Researcher: The target is ribosomal silencing factor RsfS.

Target sequence: MQNEELVQLAVAALEDMKAKDITVIDVRGKTSVTDFMVIASGTSSRHVKSLADNVLEKVKEQGVRPIGSEGLDSGEWALLDLGDVVVHAMQVATRQFYDLERLWQGAEQSRAQHGGTQGYEPPDFDKE

Starting binder: MSRRQRRELRRLSREYRKAMKAARDAPEALREAGYSEEETREIVFGMQQEVVEEYDRKFRAVLQ

Backbone model:
Amino acid sequence: MQNEELVQLAVAALEDMKAKDITVIDVRGKTSVTDFMVIASGTSSRHVKSLADNVLEKVKEQGVRPIGSEGLDSGEWALLDLGDVVVHAMQVATRQFYDLERLWQGAEQSRAQHGGTQGYEPPDFDKE
Amino acid sequence: MSRRQRRELRRLSREYRKAMKAARDAPEALREAGYSEEETREIVFGMQQEVVEEYDRKFRAVLQ
Repeated sequence: MQNEELVQLAVAALEDMKAKDITVIDVRGKTSVTDFMVIASGTSSRHVKSLADNVLEKVKEQGVRPIGSEGLDSGEWALLDLGDVVVHAMQVATRQFYDLERLWQGAEQSRAQHGGTQGYEPPDFDKE
Repeated sequence: MSRRQRRELRRLSREYRKAMKAARDAPEALREAGYSEEETREIVFGMQQEVVEEYDRKFRAVLQ
């Protein structure tokens, strides 16, 4: 699967589960570890786990084998290594604290969000 | 890319993830040691930068 196609697949999977603030960072030329980083926020540990699980499910359906993962058990910060793409699903406060985006200052970034909300969407998740 | 290179990159990727996890786990100990929220954030960021730089060098060496 092409890098761009894998990014789009991960973003769509995050959008399916209503991830917040999906940011795609092109890190080619900044590091050799991966080509793209996709960072998204969840509102709870349960939501972060849902985001990560859906990304893993959708990429596996398309024949992509994840290299590894971290943090699925806690749901504070799930890291999914897909090879050419690394996905970070994080709770909002965790993302603000670590500020991974500043590691890649000067890298090309774009925001992707599922259709945009025409105002706000009230939470309907069961809080855990 | 050779089979050897693929194995080496997978090994490095696992090490990178573990090193980043160690930086992620540092805030509790730093706060307990009395560092402020801002100090803790900057120390952790420095740790993350070092990990990124170290593994960028290691990945480049394999990819040559």

Modeller: All structures and binding outcomes here are predictions, with no experiments behind them.

Researcher: The first mutation is K21M, in the binder's first helix, where lysine only grazes the target's E70. What happens?

Modeller: Predicted affinity increases greatly, making this the current lead. Methionine lies against the target's E70, W77 and L79, probably covering that largely nonpolar patch better than a charged side chain can. Binder K18 gains a salt bridge to E70, though S13 and R24 lose hydrogen bonds.

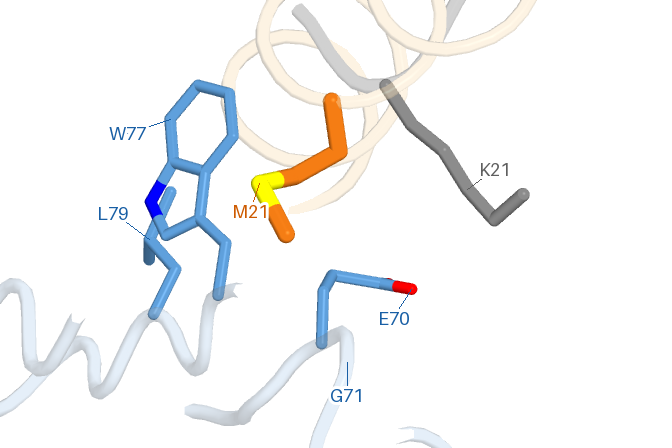
K21M beside target E70, W77 and L79, with the old side chain gray, the new one orange and target residues blue. Each close-up shows one of several predicted models, with close polar atoms joined by dashes; some don't hold up in repeat predictions, and the text doesn't count them.

Researcher: What about P27R/V52A? The proline touches target F97, and the valine, in the second helix, touches L103 and W104.

Modeller: The pair is predicted to bind better, and both carry forward. Arginine keeps the F97 contact, alanine keeps only W104, binder A23 meets target Y98, and S13 regains its hydrogen bond to target D81. This variant alone cannot show which mutation helps.

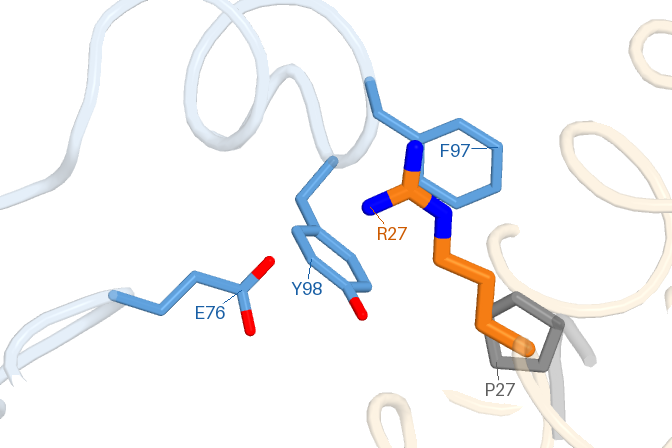
P27R with target E76, F97 and Y98.

Researcher: Binder F45, in the second helix, rests against target R102 and L103. How does F45G fare?

Modeller: Predicted affinity decreases sharply. Glycine makes no lasting contact, and binder E42 and A52 lose their partners too. Removing the ring probably leaves a gap, and glycine may loosen the helix.

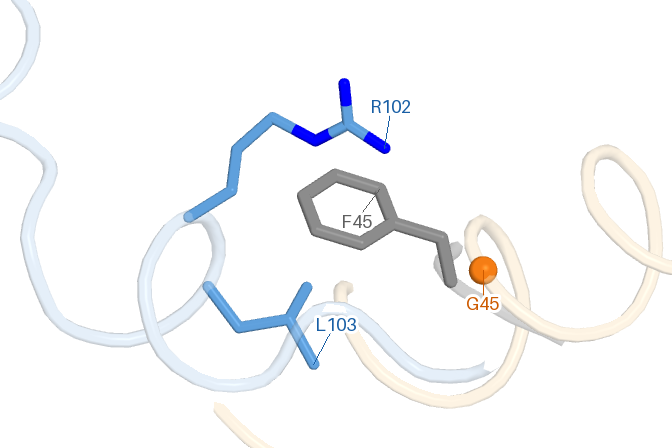
F45G with target R102 and L103.

Researcher: And F45L, replacing that same ring?

Modeller: The predicted effect is neutral, so the current lead keeps phenylalanine. Leucine merely brushes target Y98 and L103, while binder R41 gains a hydrogen bond to the F97 backbone but sits near the like-charged R102. Nonpolar bulk may be enough here without an aromatic ring.

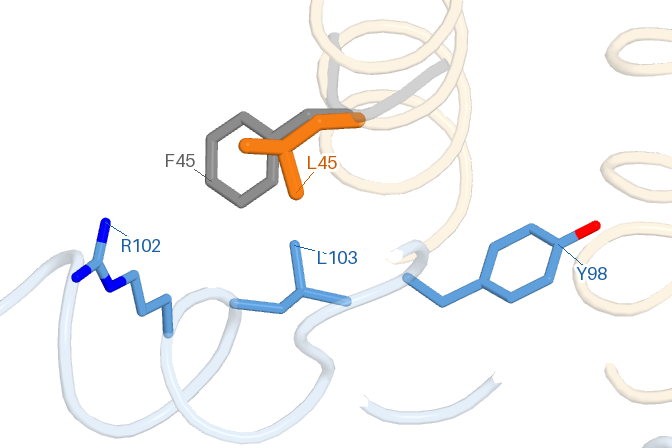
F45L with target Y98, R102 and L103.

Researcher: Next is R17W/R41L. Binder R17 runs along target G68, S69, E70 and L79 and forms a salt bridge with D81, while R41 leans on F97.

Modeller: This variant badly underperforms in silico. It has no reliable placement on the target, so its contacts cannot be read. Losing positive charge beside an acidic patch could matter, but neither mutation can be blamed individually.

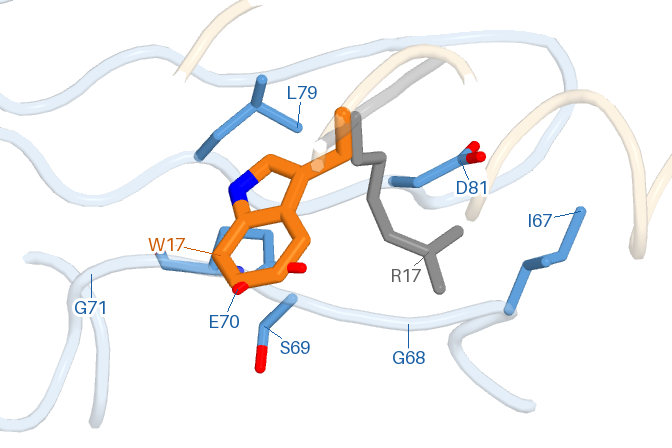
R17W, with the variant overlaid on the earlier design's pose, near target G68, E70, L79 and D81.

Researcher: What does R41F do to the arginine's contact with target F97?

Modeller: It is predicted to impair binding severely. The new ring meets target Y120 instead, and the binder loses both the R17 bridge to D81 and the E37 contact with F97. That suggests an aromatic group here shifts the docking arrangement.

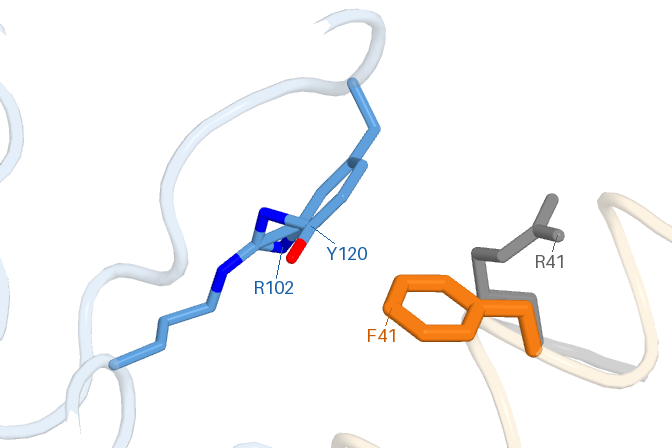
R41F, with the old binder overlaid on the new pose, near target R102 and Y120.

Researcher: Binder E37, in the second helix, also touches target F97. What about E37M?

Modeller: Predicted affinity is essentially unchanged, and the mutation is left out. Methionine touches F97 too, so the contact probably needs only a carbon chain, which both residues supply.

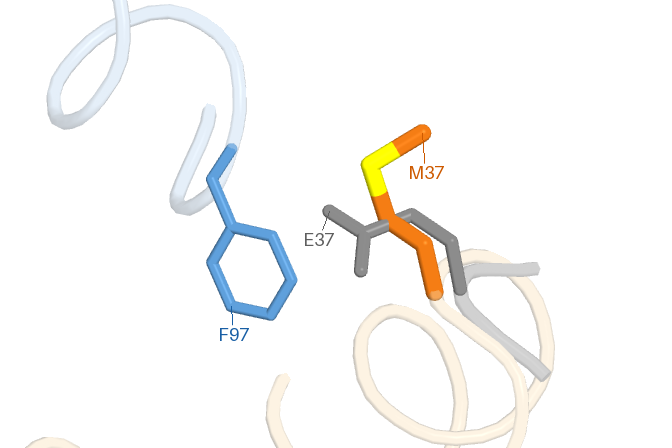
E37M with target F97.

Researcher: Take E42A/Q49I. The glutamate forms a salt bridge with target R102, and the glutamine lies against L103.

Modeller: The pair performs about like the current lead in silico and is not kept. Alanine gives up the bridge, isoleucine retains L103, and binder Q48 also settles against L103. Either the bridge matters little or the two mutations offset each other.

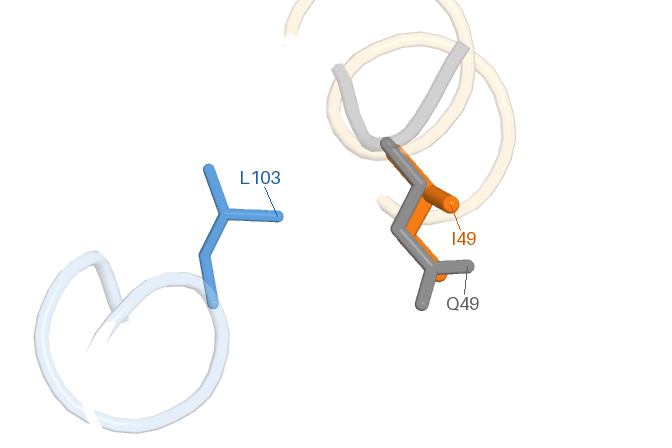
Q49I with target L103.

Researcher: R27P restores the starting proline where arginine touches target F97. What is the result?

Modeller: The predicted effect is negative, so arginine stays. Proline still reaches F97, but binder A23 loses Y98 and E37 loses F97, even as M20 gains W77. This isolates a benefit from P27R, perhaps because proline constrains the helix and its neighbours' fit.

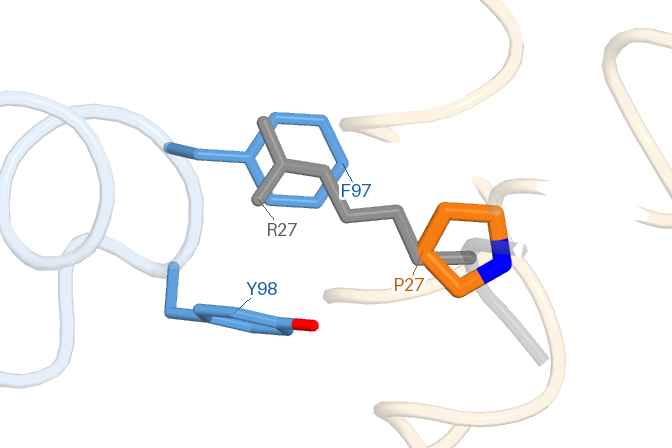
R27P, with the old binder overlaid on the new pose, near target F97 and Y98.

Researcher: Binder Q48, in the second helix, makes only glancing contact with target W77, Y98, L100 and L103. How about Q48L?

Modeller: It is predicted to improve binding and becomes the current lead. Leucine nestles against Y98 and L103, while binder M20 reaches target W77 and L79, and M21 reaches A78. These hydrophobic surroundings probably suit leucine better than a polar amide. The gain comes despite R17 losing its bridge to target D81.

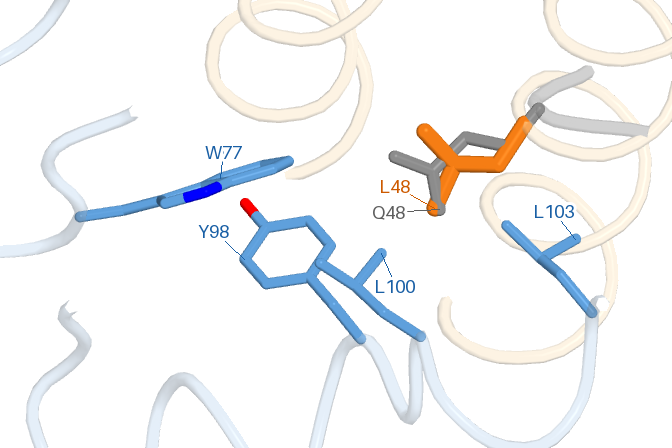
Q48L with target W77, Y98, L100 and L103.

Researcher: Back to binder R41, against target F97. What does R41K do?

Modeller: Predicted affinity holds steady, and arginine remains. Lysine keeps F97 and adds a hydrogen bond to the target's Q96 backbone. A flexible, positive side chain seems to fit where phenylalanine does not.

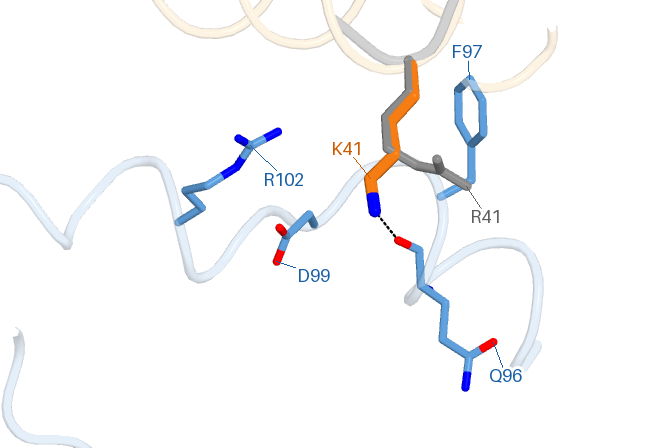
R41K with target Q96, F97 and R102.

Researcher: Binder M21 now covers target E70, W77, A78 and L79. And M21I?

Modeller: It is predicted to bind about equally well and is not adopted. Isoleucine keeps all but A78, while binder R24 trades its W77 contact for a hydrogen bond to S74. Hydrophobic character apparently counts more than exact shape.

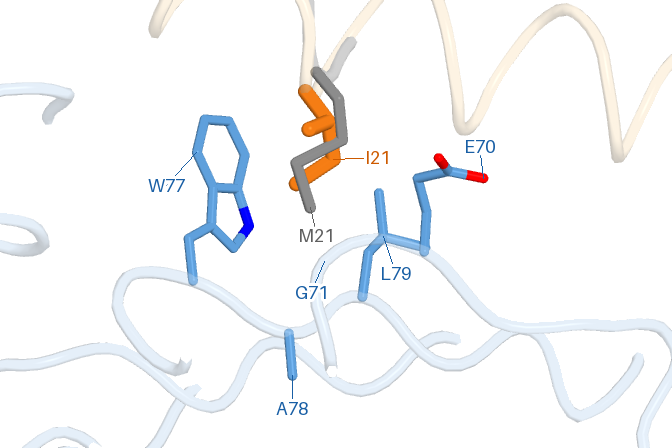
M21I with target E70, W77, A78 and L79.

Researcher: In the current lead, R27 touches target F97 and forms a salt bridge with E76. What about R27K?

Modeller: There is no clear change in predicted affinity, so R27 stays. Lysine preserves both interactions and also touches Y98, presumably because it offers a similar long chain with a positive tip.

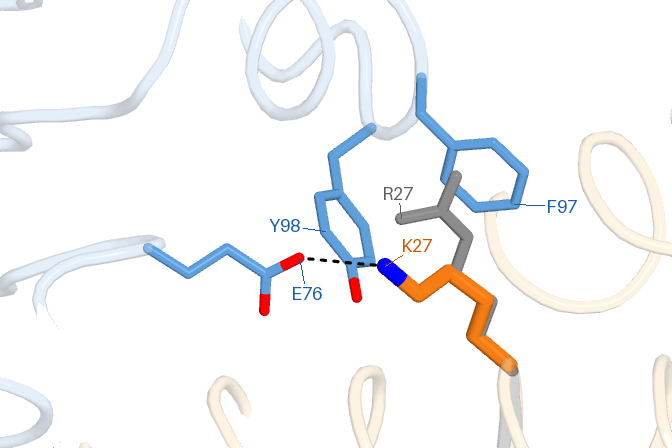
R27K with target E76, F97 and Y98.

Researcher: Consider S13G/F45P. The serine, in the first helix, hydrogen-bonds to target D81, and the phenylalanine sits against R102 and L103.

Modeller: This variant is predicted to bind much worse. Glycine has no stable contact, and proline only skims target F97, Y98 and R102. Both can destabilize helices. The F45G result makes position 45 a plausible cause, but the two effects are not separated.

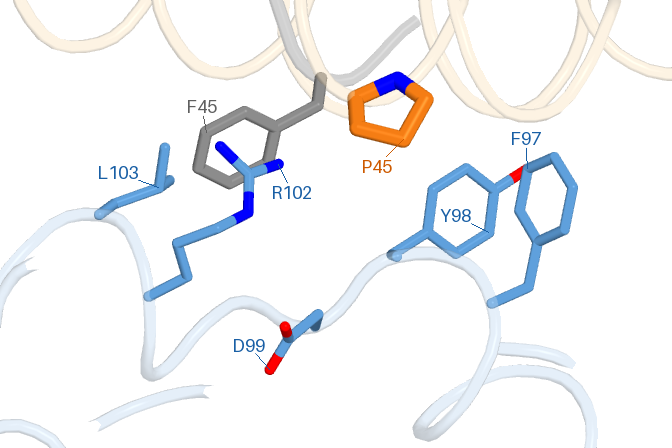
F45P with target F97, Y98, R102 and L103.

Researcher: What happens with E42M, at the binder's salt bridge to target R102?

Modeller: Predicted affinity decreases, and the mutation is dropped. Methionine finds no consistent partner, binder M21 loses A78, and A23 loses Y98. Since E42A/Q49I removes the bridge without a predicted cost, the missing charge is an uncertain explanation.

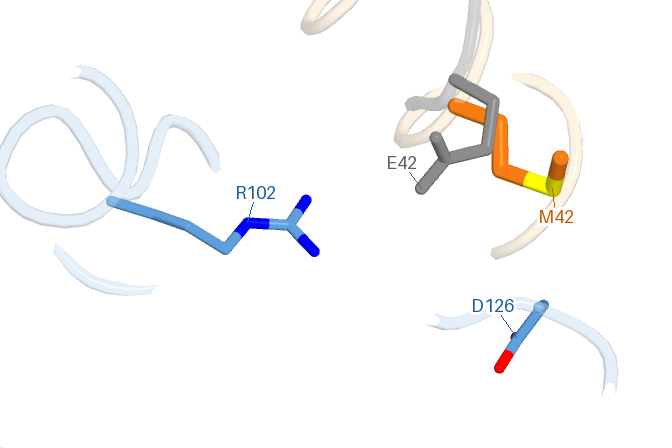
E42M with target R102 and D126.

Researcher: Binder V44, in the second helix, contacts target F97 and Y98. How does V44I compare?

Modeller: The predicted effect is negligible, so valine stays. Isoleucine touches the same rings, suggesting room for an extra carbon but no reward for it. The E42 bridge to target R102 disappears here too, without an evident penalty.

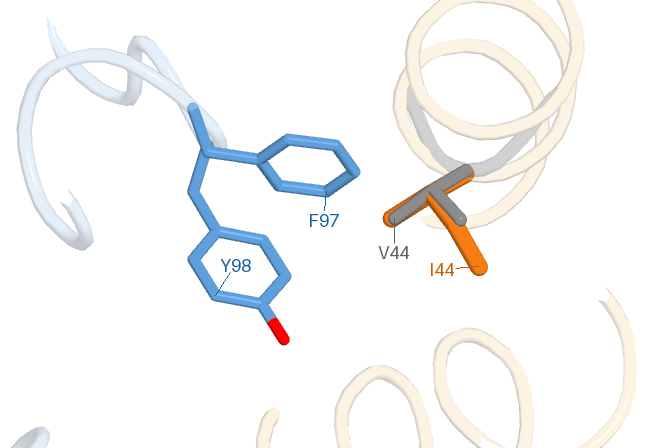
V44I with target F97 and Y98.

Researcher: Which design comes out best overall?

Modeller: The one carrying K21M/P27R/Q48L/V52A, which is predicted to bind far better than the start, with a confidently modelled interface.

Final binder: MSRRQRRELRRLSREYRKAMMAARDAREALREAGYSEEETREIVFGMLQEVAEEYDRKFRAVLQ

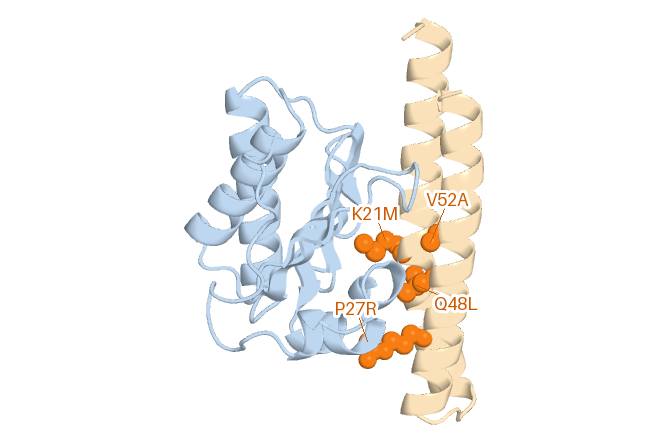
The final complex, with the target pale blue, the binder pale orange and side chains that differ from the start as orange spheres.

Researcher: What does this target want from a binder?

Modeller: The predictions favor hydrophobic side chains at three binder positions: methionine or isoleucine at 21, over target W77 and L79; leucine at 48, against Y98 and L103; and phenylalanine or leucine at 45, beside L103. Valine or isoleucine suits 44, next to F97 and Y98.

They also favor arginine or lysine at 27, near target E76 and F97, and at 41, beside F97. Binder R17 lines the target's acidic patch around E70, while Y16, D56 and F59 meet its T31 to V33 loop, though none of these four is varied alone.

The predictions argue against glycine at 45, proline at 27, phenylalanine at 41 and methionine at 42, as well as the pairs R17W/R41L and S13G/F45P. Added hydrophobicity appears to pay only where it fills a poorly covered nonpolar patch, and that seems to matter more than any single salt bridge.